Nanobody variants against a Bradyrhizobium immunity protein

The target is a contact-dependent growth inhibition system immunity protein from Bradyrhizobium.

Target sequence: MFGIVENAMLSEPRTLEQIDGQDWGEPETAPTGMVARCLRLRRTPLKDFTVSDLRLMIGQQIGLRTLVPRALQLVSNEPLLEADFYPGDLLCALLHVDKAYWSDSSVELGQLVLIARAVMPRGGRIADECQSFLTEA

Starting nanobody, numbered sequentially along the chain: EVQLLESGGGEVQPGGSLRLSCAASGFTLSSYDMSWYRQAPGKQREWVSHITTAGVTFYAESVKGRFTISRDNAKNTLYLQMSSLRAEDTAVYYCARGPEGKGEKNIVWGQGTLVTVKP

Structure prediction before any mutation:
Amino acid sequence: MFGIVENAMLSEPRTLEQIDGQDWGEPETAPTGMVARCLRLRRTPLKDFTVSDLRLMIGQQIGLRTLVPRALQLVSNEPLLEADFYPGDLLCALLHVDKAYWSDSSVELGQLVLIARAVMPRGGRIADECQSFLTEA
Amino acid sequence: EVQLLESGGGEVQPGGSLRLSCAASGFTLSSYDMSWYRQAPGKQREWVSHITTAGVTFYAESVKGRFTISRDNAKNTLYLQMSSLRAEDTAVYYCARGPEGKGEKNIVWGQGTLVTVKP
């Protein structure tokens, strides 16, 4: 498990909607279950997010400032963690985060670079994703 | 009369780009959630992308990172910028206006525009 350092998200009772003050609309008007789920997650206490919730929201580039630190902690401990679909799918979501996010987050970028380098010797599709990320970084 | 008219489809090589347009008439486009759908031969129509009235965007996993939905409120037009096109993107693409508020039952569909990505 973790050392003495805790991620603040684990005890955060507020929602993304409460933190940023934006209303993204009602889940019932969503065109798909995935969009509806994202809209519901905007109104879900952050302490109640699952790993699957993190993968989904980061994959849609939602709430990155809040969610990326927790996802980085998880993949640091278990780089091939399977949130939904395949081993390393959370790591892949992080590798696809928009470059604009990283320009203001050099410590987090450094963490992701170290993780990607550690994963590359394992080969396969995840190594290809890591290679692509490292070439662009 | 409420109408949606798609254009911009055509033939393109793998790795190519296209921009689809959906001209809206009879309503203010920015007052509605808007979506793109597509239907490949022999398949069910599938959702591609969505933009809310607030301008928040969502994408199907299969197109995320390659497609960008946007709108130009002054031109009352919705767009889908497609890049890094693949053979599996071949389909008729439809613009759709989401329902009015809660309880509204009708989605308005466009006629569709064909995108063919050559093998």

All structures and binding changes here are computational predictions, not measurements.

Candidate 1 makes the mutations V56→L and Y59→V in CDR2 of the starting nanobody. Binder V56 rests against target W24, and binder Y59 makes a backbone hydrogen bond to target Q60. Introducing the pair sharply lowers predicted affinity, so the starting design remains the current lead. The model cannot place the variant reliably on the target, and the loss cannot be assigned to either mutation.

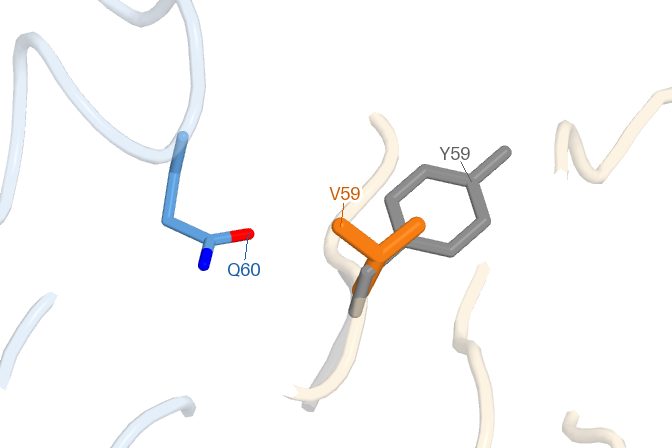
Y59→V near target Q60, with the old side chain in gray, the new one in orange and the target in blue. In every panel, a dashed line is a polar contact in that particular model; the description keeps to bonds found in a majority of the models.

Candidate 2 combines V56→L with Y59→N, changing the same neighbors of target W24 and Q60. With these installed, the nanobody is predicted to be a far inferior binder, and both are dropped. Again no dependable complex emerges. The longer leucine may fit poorly beside W24, the tyrosine ring may be needed, or both.

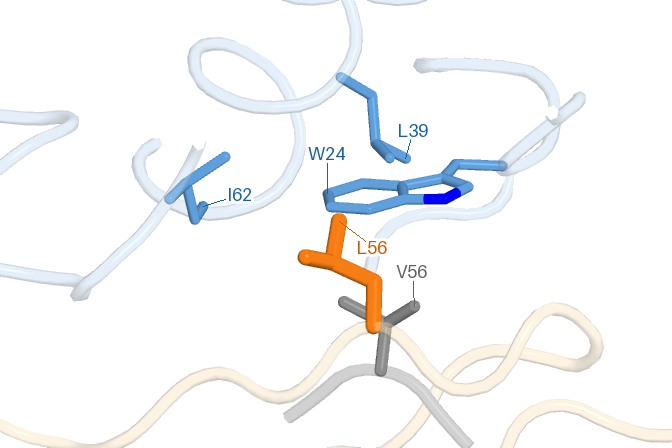
V56→L with target W24, L39 and I62.

Candidate 3 carries S35→I in CDR1 and G101→S in CDR3. Binder S35 grazes target P31, and binder G101 grazes target T29. Per the model, binding moves steeply downward from the current lead, which is kept. The bound arrangement is too uncertain to read contacts from. Isoleucine might crowd a small site, while replacing glycine might restrict the shapes CDR3 can take.

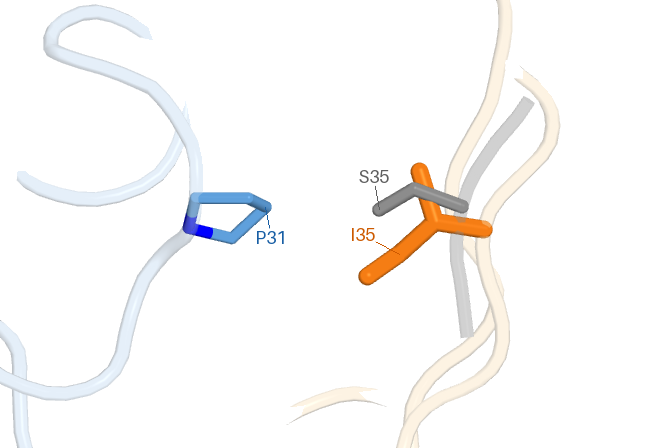
S35→I beside target P31.

Candidate 4 makes D33→N in CDR1, where the aspartate only brushes target T29. Introducing this mutation greatly raises predicted affinity, and the candidate becomes the current lead. The asparagine touches T29 just as lightly, so the contacts do not explain the gain. Asparagine keeps roughly the shape of aspartate without its charge, which may make it cheaper to shield from water or less repelled by the acidic stretch around target E26 and E28.

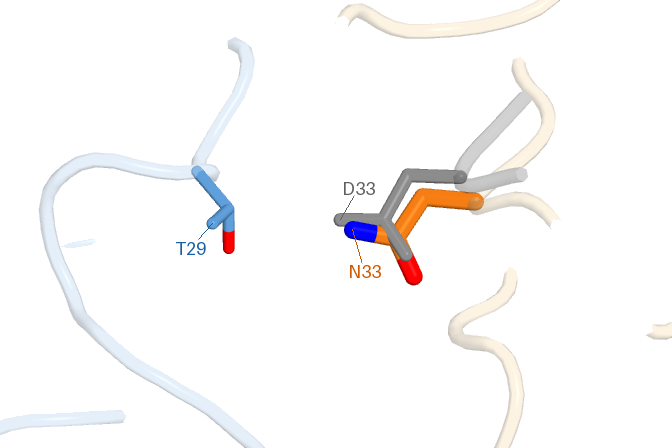
D33→N beside target T29.

Candidate 5 pairs S35→T with F58→W. Binder S35 lies at the edge of target P31, while F58, in CDR2, nestles among target W24, V35, C38 and I62. With both installed, the nanobody is expected to be a much poorer binder, and neither is kept. The model settles on no trustworthy binding mode. A plausible reading is that this hydrophobic patch accommodates a phenyl ring better than the larger indole, although the threonine may contribute.

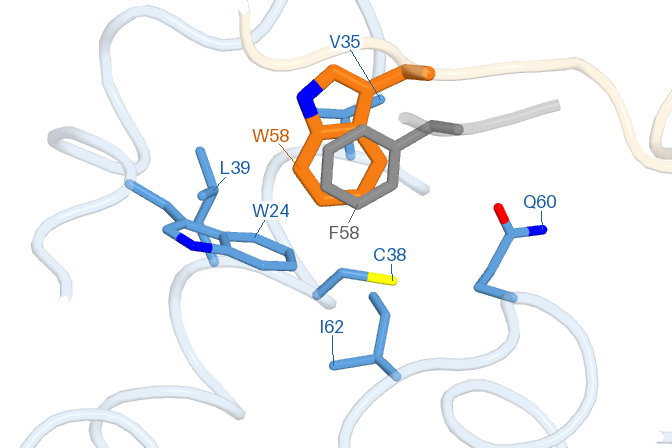
F58→W among target W24, V35, C38, L39, Q60 and I62.

Candidate 6 makes N33→S, at the light contact with target T29, and F58→R, at the hydrophobic patch around target V35. Modelled binding falls far below that of the current lead, which stands. No reliable complex is predicted. Arginine would bring a charge onto a nonpolar surface, a likely cost, but the effect of losing binder N33 cannot be separated from it.

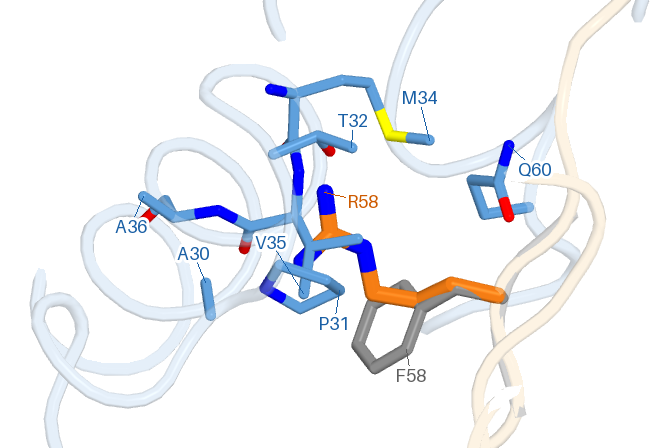
F58→R laid onto the earlier design's pose, with target residues including P31, M34, V35 and Q60.

Candidate 7 tests Y59→N alone, at the binder residue that hydrogen-bonds to target Q60. Introducing it strongly lowers computed affinity, and the tyrosine stays. The backbone hydrogen bond survives with asparagine, so that contact does not account for the drop. The aromatic ring may instead support the nanobody's own structure and help position neighboring F58.

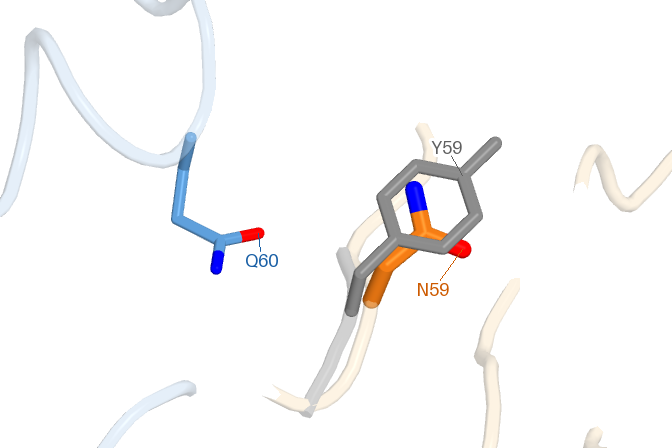
Y59→N near target Q60.

Candidate 8 combines Y59→T with G101→L, altering the backbone partner of target Q60 and a marginal neighbor of target T29. With these in place, the nanobody is predicted to bind far less well, and the current lead is unchanged. Its position on the target is unresolved. Losing the tyrosine could be enough, as in candidate 7, though a bulky leucine in place of glycine may also disturb CDR3.

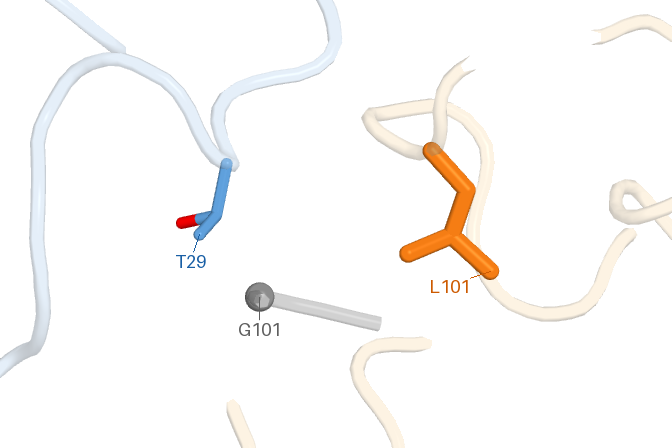
G101→L laid onto the earlier design's pose, near target T29.

Candidate 9 makes S35→D and E100→R. Binder S35 scarcely reaches target P31, and E100, in CDR3, has no persistent target contact. Per the model, binding moves upward, and both mutations join N33 in the current lead. Binder D35 now sits against P31, R100 still makes no lasting contact, and binder E61 gains a salt bridge to target R55. The closer fit at P31 may help, as may a more positive CDR3 near target E26 and E28, but neither mutation is tested alone.

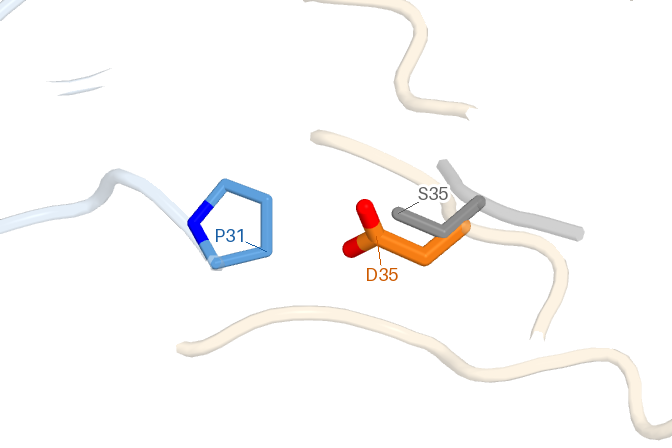
S35→D beside target P31.

Candidate 10 makes Y59→S, again at the backbone link to target Q60. Introducing serine lowers predicted affinity, and the mutation is not carried forward. The hydrogen bond persists, as it does with asparagine. The two results suggest that the tyrosine side chain supplies something, perhaps internal packing, that small polar residues cannot.

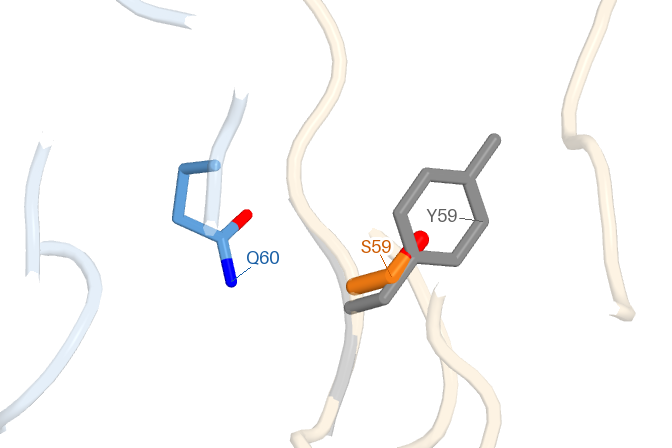
Y59→S near target Q60.

Candidate 11 carries T52→W and F58→L, both in CDR2. Binder T52 skims target W24, and F58 lies against target W24, V35, C38 and I62. With the pair installed, the nanobody is expected to be a far weaker binder, so the current lead holds. The model finds no convincing placement. Leucine is hydrophobic but lacks the flat face of phenylalanine, and tryptophan may be too large for position 52. Either could be responsible.

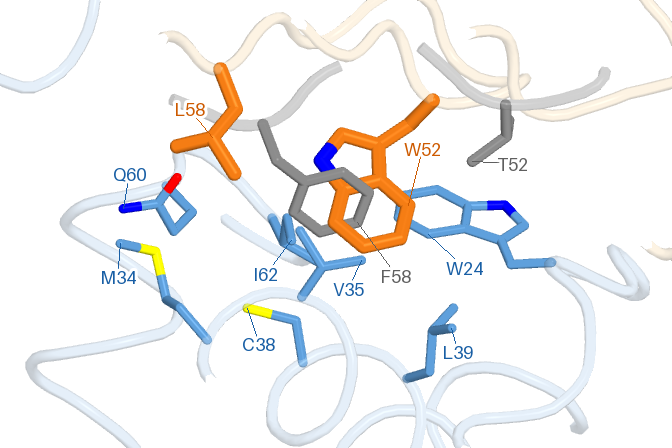
F58→L and T52→W with target residues including W24, V35, C38 and I62.

Candidate 12 makes T52→I alone, at that glancing contact with target W24. Computed binding moves upward, and I52 is carried into the current lead. Isoleucine now presses against W24, while the salt bridge between binder E61 and target R55 disappears. Isoleucine keeps the branching of threonine but is larger and wholly nonpolar, which probably suits the indole ring. The salt bridge appears dispensable here.

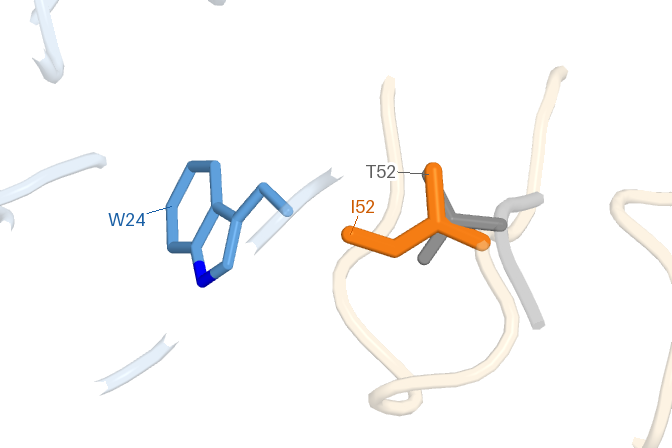
T52→I beside target W24.

Candidate 13 makes I52→V and V56→T, changing two binder residues that lean on target W24. Introducing them lowers predicted affinity by a wide margin, and both are discarded. The new residues still contact W24. Binder P99 gains a contact with target T29, and binder K64 loses its packing against target G59. A shorter side chain at 52 and a hydroxyl at 56 probably give W24 a poorer hydrophobic cover, though their shares of the loss are unknown.

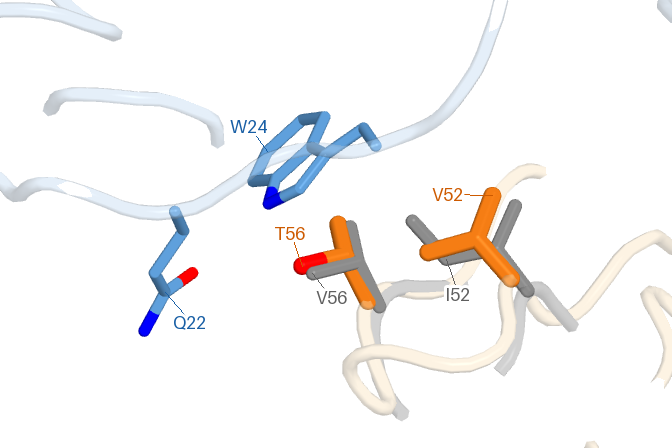
V56→T and I52→V with target Q22 and W24.

Candidate 14 makes T57→I in CDR2, where the threonine only just reaches target Q60. With isoleucine installed, the nanobody is predicted to be a much inferior binder, and T57 is retained. The Q60 contact remains marginal, and binder K64 no longer rests on target G59. The cost may be indirect, through a shift in this stretch of the binder, since the contacts at 57 itself do not explain it.

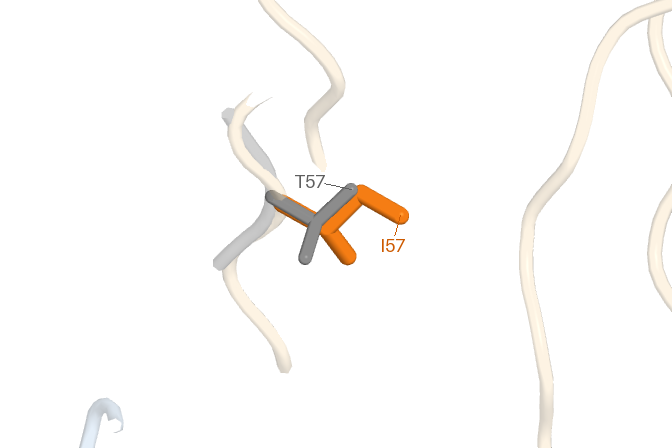
T57→I, with no target residue close enough to be drawn.

Candidate 15 combines D35→V with F58→E. Binder D35 sits against target P31, and F58 covers target W24, V35, C38 and I62. Per the model, binding moves far downward, and neither mutation is kept. No well-defined complex is available to inspect. Burying glutamate on a hydrophobic patch is likely to be costly, and the loss of D35 may add to that.

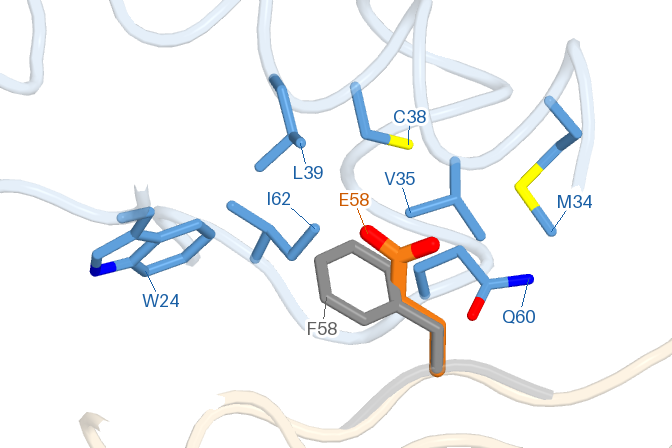
F58→E laid onto the earlier design's pose, with target residues including W24, V35, C38 and I62.

The best design overall is candidate 12, which carries D33→N, S35→D, T52→I and E100→R. It is predicted to bind far better than the starting nanobody, and its interface is modelled with confidence.

Final sequence: EVQLLESGGGEVQPGGSLRLSCAASGFTLSSYNMDWYRQAPGKQREWVSHIITAGVTFYAESVKGRFTISRDNAKNTLYLQMSSLRAEDTAVYYCARGPRGKGEKNIVWGQGTLVTVKP

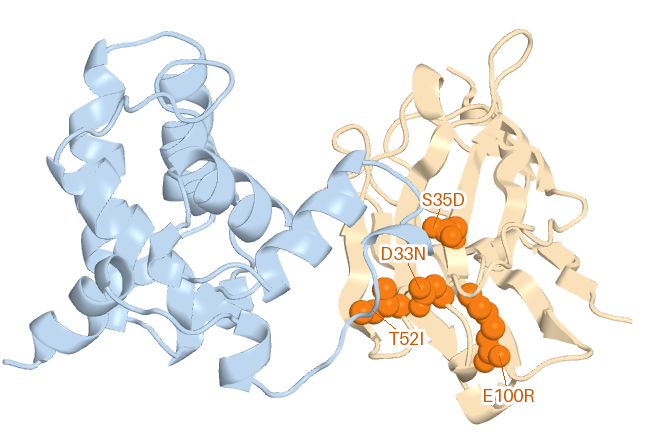
The whole final complex, with the target in pale blue, the binder in pale orange and the side chains that differ from the start as orange spheres.

The predictions favor a binder that covers the target's hydrophobic surface with CDR2 and the adjoining framework. Binder F58 meets target W24, V35, C38 and I62, while medium-sized, branched, nonpolar residues, I52 and V56, also lie against W24. Around target P31 sit binder D35, H50 and W47, with W47 extending to target T32, M34 and V35. Binder Y59 makes the backbone hydrogen bond to target Q60, and binder K64 rests on target G59 and hydrogen-bonds to its backbone. W47, H50 and K64 are never varied, so their importance is inferred from contacts alone.

The predictions also favor neutral asparagine over aspartate at binder position 33, threonine over isoleucine at 57, tyrosine at 59, and D35 with R100 as a pair. They argue against small polar residues at 59 and against shrinking 52 while making 56 polar. Every candidate that replaces F58, V56 or G101 is predicted to bind far worse, always alongside a second mutation, so keeping those residues is the cautious choice.